The starting design was a 65-residue minibinder modelled against the primosome assembly protein PriA from Streptomyces, possibly a single domain of it.

Target: MPYIAWHPRTRRPLVVLTRSGAGARVRLVHSDTPFEVPVPELQHYPWAADPHAPPGFVAVLLDTPHAVREGDWVVVVGCARRVRAQAACSAGSRVLELEGYGKWVLAAPRVAYRRPSAGGRAP

Starting binder: MIKIYKVEVDGVKYKLFIDLDTNNVVNLKAKGKAYADFESYKDEKGRLILVYYDKYYDEVKRVLD

Modelled complex:
């Protein structure tokens, strides 16, 4: 499994290609274009330690917009927001209805927070 | 009221449908596959700001109105 990190403000997942000293060569999950990030800017949240995760939720990778589920939480404009509903949008994107925010378009790969599937349906 | 804004990100042309009552991007059309998503808000001076990240992880903020 590729080593995944993410940016603290954008929650965009990064594949870490190499690390040397204070730098890391990375790429976005869906991109072939590598770039350099200072190692202190990378976030390596264990699922349980992520401060944006609601209690009992873990970080998951949405590698396409179709991977989103109702009940997931995404960080939009600085706040984790629960996905209440979703619908297809053009170009493989999805329109989400986010509690406390309204509609928002998910198009790029993103970290979301999801209740673990042990038991299948959570109260 | 929904207003359409045209932007280009990493060679992909987008039409962004922004609801001016909420400042949310509520719909999107792209020429090809969409690889960027967008956030928008009003700044302290009332300007509509669009935020997105390019393929190099660089944050771009753009005044739309």
């Amino acid at each position: 499994m590729p080593y995944i990190a993410w940016h603290p403000r954008t929650r965009r997942p990064l594949v870490v290609l190499t690390r040397s000293g204070a730098g890391a060569r990375v790429r976005l999950v869906h991109s072939d274009t590598p770039f350099e990030v200072p190692v202190p800017e990378l976030q390596h949240y264990p699922w349980a330690a992520d401060p944006h995760a609601p209690p009992g939720f873990v970080a998951v990778l949405l590698d396409t917009p179709h991977a989103v589920r109702e009940g997931d939480w995404v960080v939009v404009v600085g706040c984790a927001r629960r996905v209440r509903a979703q619908a297809a949008c053009s170009a493989g994107s999805r329109v989400l209805e986010l509690e406390g925010y309204g509609k928002w378009v998910l198009a790029a790969p993103r970290v979301a927070y999801r209740r673990p599937s042990a038991g299948g349906r959570a109260p | 009221m929904i207003k359409i804004y045209k932007v280009e990100v990493d060679g992909v042309k987008y039409k962004l449908f922004i609801d001016l009552d909420t400042n949310n991007v509520v719909n999107l059309k792209a020429k090809g596959k969409a690889y960027a998503d967008f956030e928008s808000y009003k700044d302290e001076k009332g300007r509509l700001i669009l935020v997105y990240y390019d393929k190099y992880y660089d944050e771009v903020k753009r005044v739309l109105d």

The binder's third strand lay against the target, with N24 hydrogen-bonded to target Y101 and K103, V26 resting on K103, and L28 meeting S90 and V105. In the following loop, binder Y35 touched target H30, D37 sat against W104 and A107, and the F38 backbone hydrogen-bonded to W104. Binder E39, on the fourth strand, reached target V76 and V77. Both D37 and E39 formed salt bridges with target R110.

All structures and effects here came from computational assessment of the interface, with nothing measured experimentally.

## Candidate 1: Y56F

Y56F was predicted to impair binding severely. This binder loop tyrosine had no stable contact with the target, yet removing its hydroxyl left the complex without a reliable placement. The contacts did not explain why.

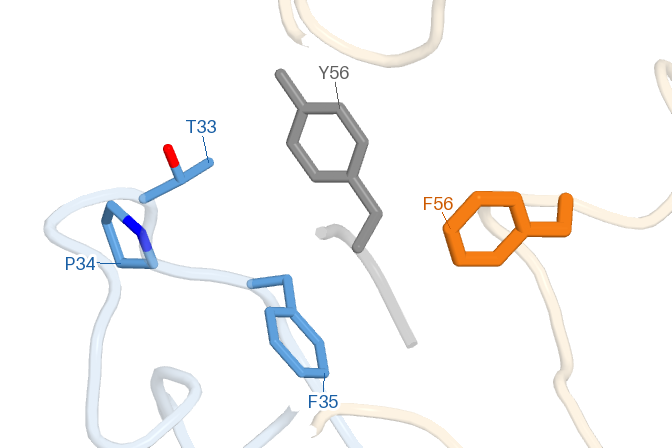
Y56F overlaid on the earlier pose near target T33, P34 and F35, with the old side chain gray, the new one orange and target residues blue. These views use one predicted model apiece and draw its polar contacts as dashes; the discussion ignores those that don't recur across predictions.

## Candidate 2: N24F

The predicted effect of N24F was strongly negative. The binder's asparagine had leaned on target Y101 and hydrogen-bonded to it and to the backbone at Y101 and K103. A phenyl ring cannot supply those bonds, which may be why no trustworthy pose emerged.

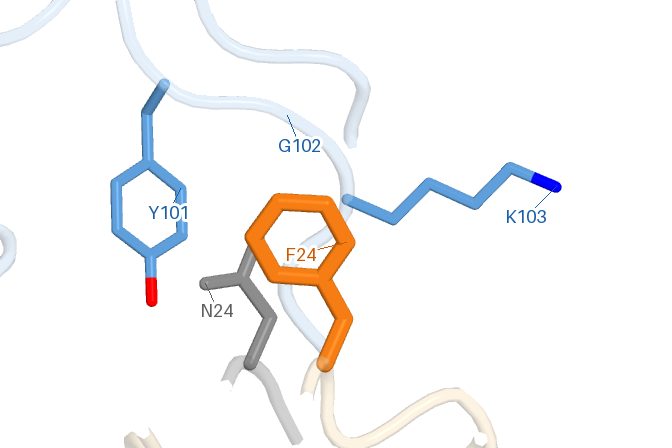
N24F beside target Y101, G102 and K103.

## Candidate 3: V26P

V26P was predicted to weaken binding sharply, and the docking became uncertain. The binder's valine had rested on target K103. Valine suits a strand, whereas proline lacks a backbone NH and restricts the chain, so it probably disturbed both the strand and that packing.

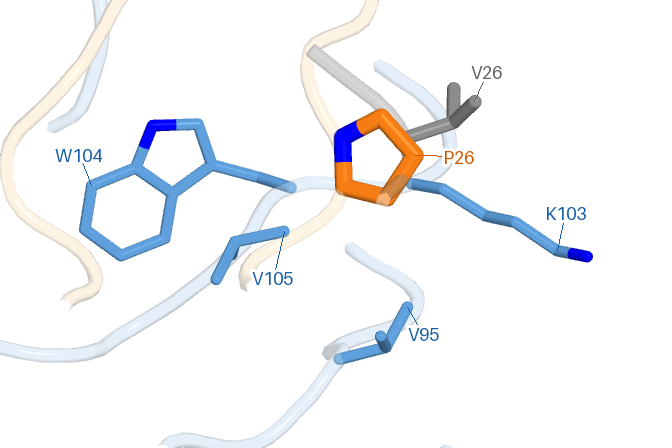
V26P overlaid on the earlier pose near target V95, K103, W104 and V105.

## Candidate 4: A36I

A36I was expected to hurt considerably. Binder A36, in the loop, had only grazed target A107 and A108, and the isoleucine version found no convincing pose. There may have been little room for a branched side chain.

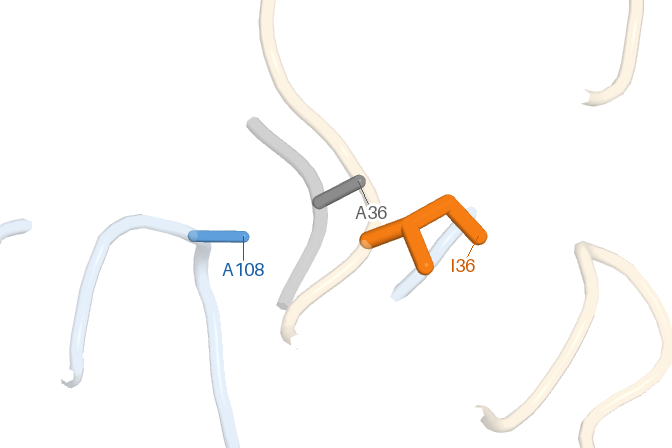
A36I next to target A108.

## Candidate 5: A36E

A36E was predicted to be very harmful. The alanine's light touch on target A107 and A108 again gave way to an unresolved complex. With a greasy and a charged replacement faring alike, size or loop conformation seemed a likelier cause than polarity.

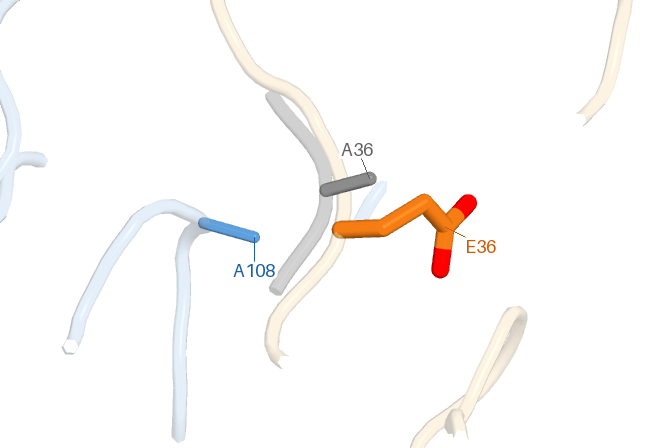
A36E next to target A108.

## Candidate 6: N24I

For N24I, the predicted effect was heavily negative, with no dependable pose. Isoleucine is closer to asparagine in size than phenylalanine is, but equally unable to offer side-chain hydrogen bonds to target Y101 and K103. The two mutations suggested that this binder position needed its polar amide.

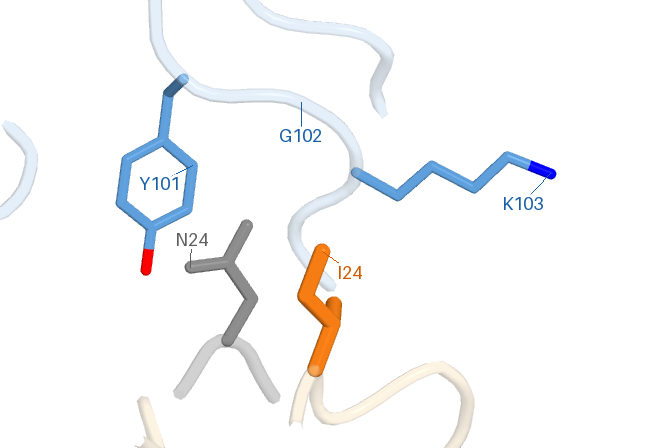
N24I beside target Y101, G102 and K103.

## Candidate 7: L28F

L28F was predicted to impair binding greatly. The binder's leucine had nestled against target V105 while its backbone hydrogen-bonded to S90. Phenylalanine kept the hydrophobic character but could not be placed with confidence, perhaps because its rigid ring crowded the strand away from the target.

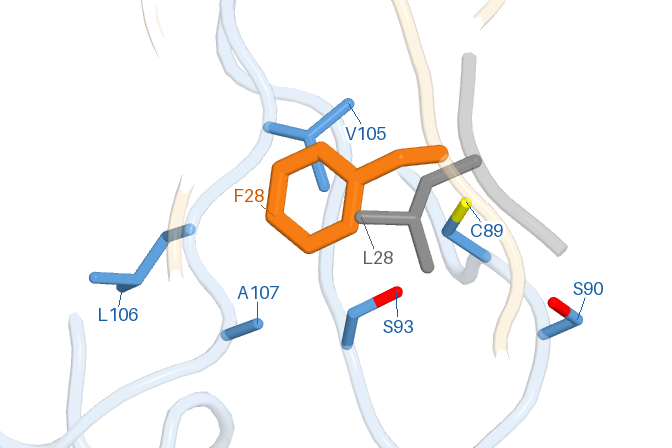
L28F overlaid on the earlier pose among target C89, S90, S93, V105, L106 and A107.

## Candidate 8: Y57K

Y57K was expected to hurt badly. The tyrosine, on the binder's sixth strand, had made no lasting contact with the target, and the lysine version had no credible pose. No lost interaction accounted for the result.

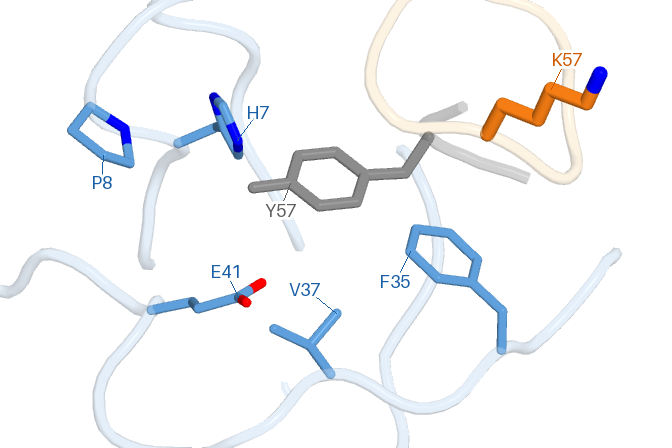
Y57K overlaid on the earlier pose near target H7, P8, F35, V37 and E41.

## Candidate 9: Y35P

Y35P was predicted to weaken binding. The binder's tyrosine had lain against target H30, while proline merely brushed A108. Losing the aromatic contact was a plausible cause, though proline may also have reshaped the loop.

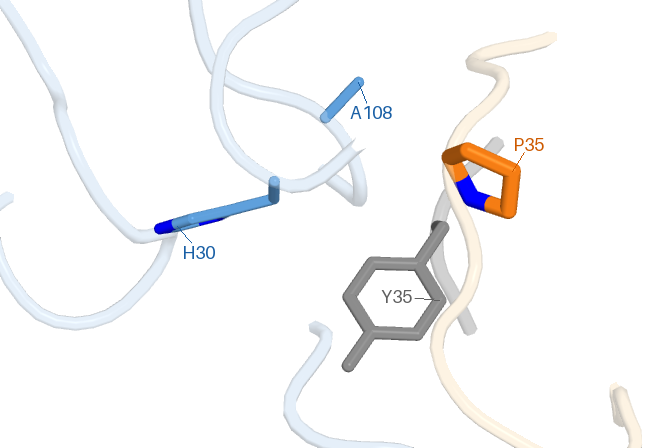
Y35P with target H30 and A108.

## Candidate 10: Y56H

Y56H was predicted to be highly harmful. As with phenylalanine here, a residue without persistent target contacts was replaced and the pose became unreliable, for reasons the contacts did not reveal. The starting design remained the incumbent.

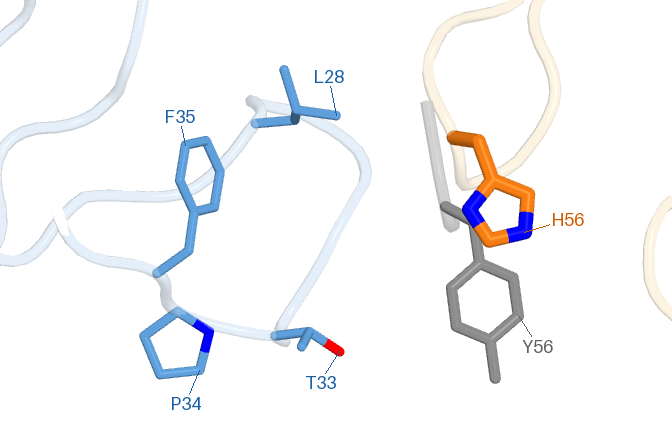
Y56H near target L28, T33, P34 and F35.

## Candidate 11: D37N

D37N was predicted to improve binding substantially. The binder's aspartate had sat against target W104 and A107 and paired with R110. Asparagine gave up that salt bridge, packed against W104 and A108, and hydrogen-bonded to the backbone of A107, A108 and P109. Binder A34 also settled onto target A107.

The two side chains are nearly the same shape, but an amide can donate hydrogen bonds to backbone carbonyls, which a carboxylate cannot. That probably made asparagine the better match for this target loop. The D37N design became the incumbent.

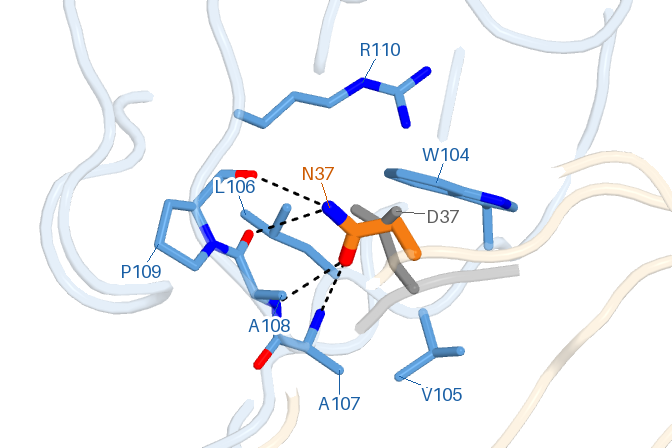
D37N against target W104, V105, L106, A107, A108, P109 and R110.

## Candidate 12: Y56F

Y56F, now made on top of D37N, was predicted to be harmless, though no help either. In the incumbent, binder Y56 hydrogen-bonded to target R12 through its backbone, and phenylalanine kept that bond. Binder D58 gained a salt bridge with R12 without a net benefit. The contrast with candidate 1 suggested that tolerance here depended on the rest of the interface. The mutation was not kept.

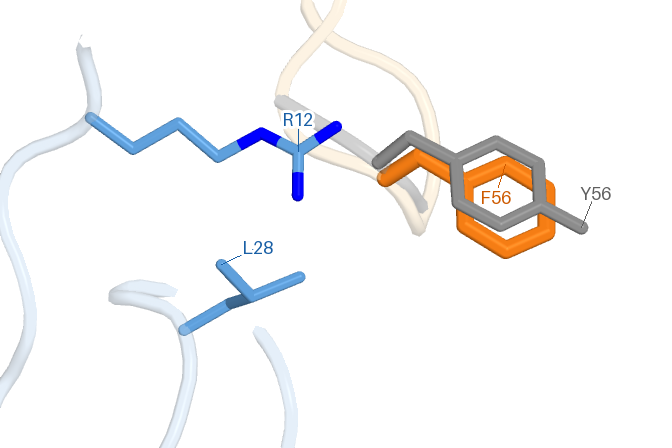
Y56F near target R12 and L28.

## Candidate 13: K29Y

K29Y was predicted to leave binding about the same. The lysine on the binder's third strand had skimmed target S90, and tyrosine rested on it more fully. A small polar serine presumably offered the ring little to gain, and the incumbent stood.

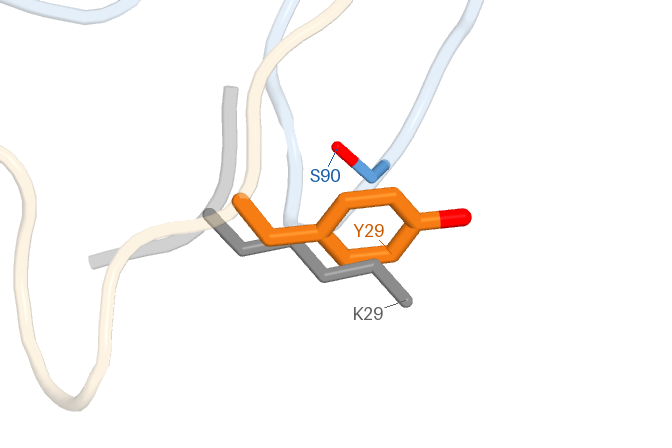
K29Y beside target S90.

## Candidate 14: Y53M

The predicted effect of Y53M was severely negative. This tyrosine on the binder's fifth strand had only just reached target H30, yet methionine left the pose undetermined. So faint a contact hardly explained the loss, though the ring may have supported the binder's own fold.

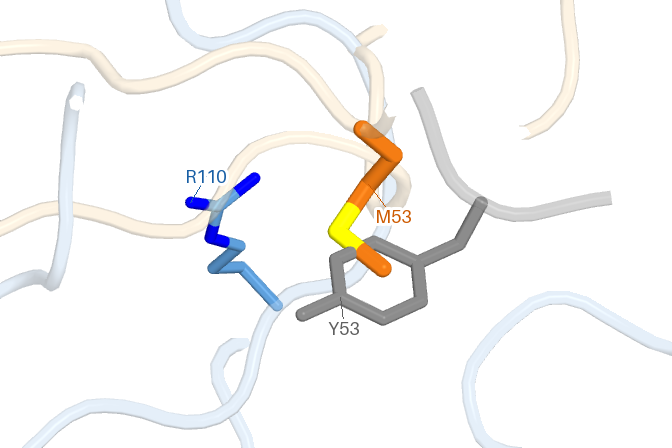
Y53M overlaid on the earlier pose with target R110.

## Candidate 15: V26D

V26D was expected to hurt a great deal, and no reliable complex emerged. In the incumbent, the binder's valine lightly touched target V95, K103 and V105. Aspartate brought a charge to this largely nonpolar patch and, like proline, is a poor strand former. Both results pointed to a need for a hydrophobic, strand-favoring residue.

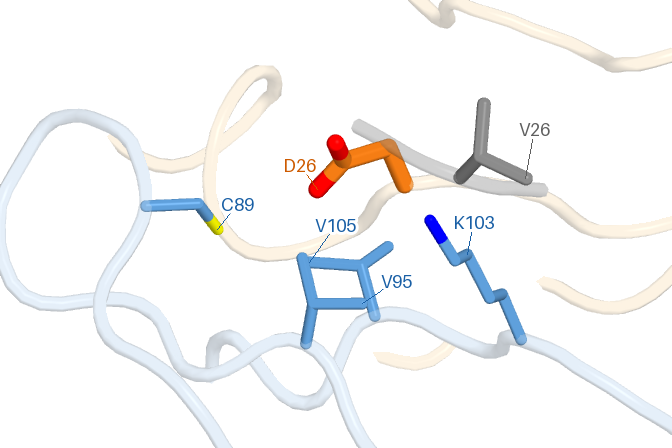
V26D overlaid on the earlier pose near target C89, V95, K103 and V105.

## Candidate 16: N27H

N27H was predicted to be roughly neutral. The asparagine on the binder's third strand had hydrogen-bonded to target S90, whereas histidine lay against C89. The exchange apparently balanced out, and the incumbent kept N27.

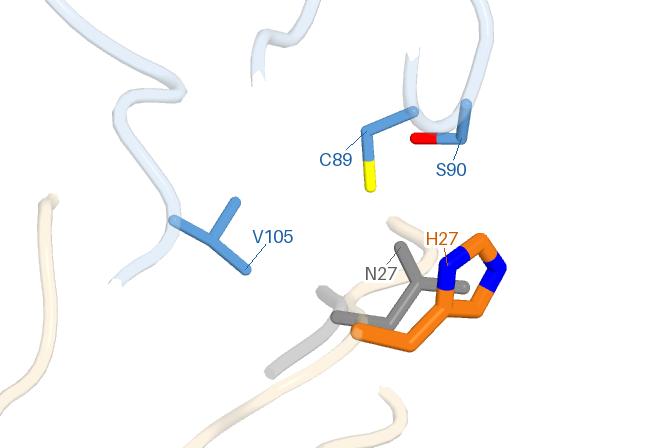
N27H near target C89, S90 and V105.

## Candidate 17: E39D

E39D was predicted to strengthen binding. The binder's glutamate had packed against target V76 and V77, hydrogen-bonded to the V77 backbone and paired with R110. Aspartate kept the V76 contact and the V77 bond, lost the salt bridge and V77 packing, and added a hydrogen bond to W104. Being one methylene shorter may have put its carboxylate in a better position for the tryptophan.

Elsewhere, the backbone of binder S40 gained a hydrogen bond to target Y101. Binder N24 lost its bond to the Y101 side chain, and the backbone bonds from binder V25 to target V105 and binder L28 to target S90 disappeared. The predicted gain therefore probably reflected a wider adjustment of the interface. E39D was kept.

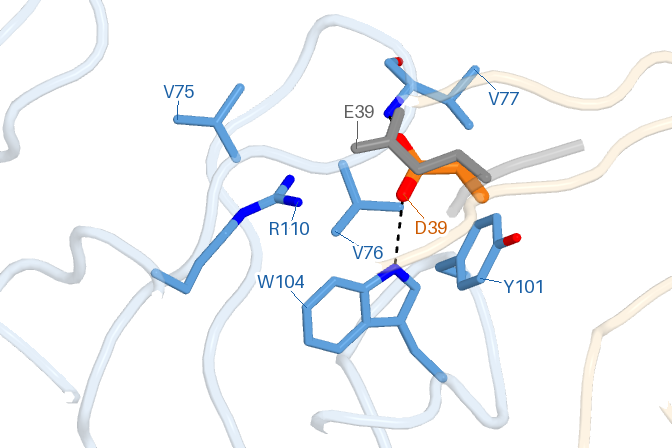
E39D with target V75, V76, V77, Y101, W104 and R110.

## The resulting design

The best design carried D37N and E39D. It was predicted to bind far better than the start, with a confidently modelled interface.

Final binder: MIKIYKVEVDGVKYKLFIDLDTNNVVNLKAKGKAYANFDSYKDEKGRLILVYYDKYYDEVKRVLD

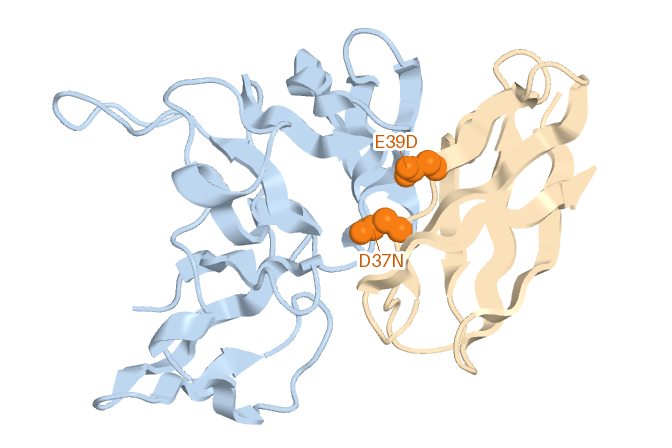
The final complex, with the target pale blue, the binder pale orange and the side chains that differ from the start as orange spheres.

## What the predictions favor

The predictions favored short polar side chains around target W104 and the neighboring backbone: an amide at binder position 37 for the A107 to P109 loop, and aspartate at 39 for V77 and W104. Both retained mutations gave up a salt bridge to target R110, so well-placed hydrogen bonds appeared to matter more than pairing that charge.

On the binder's third strand, the preference was for asparagine at 24 facing target Y101 and K103, valine at 26 against K103, and leucine over phenylalanine at 28. Positions 27 and 29, near target S90, tolerated the rings tried there. Binder residues 54 to 57 completed the final interface along target R12, P13, V29 and H30.

The changes to avoid were hydrophobic replacements at binder position 24, proline at 26 or 35, an acid at 26, and larger side chains at 36. The predictions also favored leaving binder Y53, Y56 and Y57 alone, since even residues with little apparent contact could be costly to replace.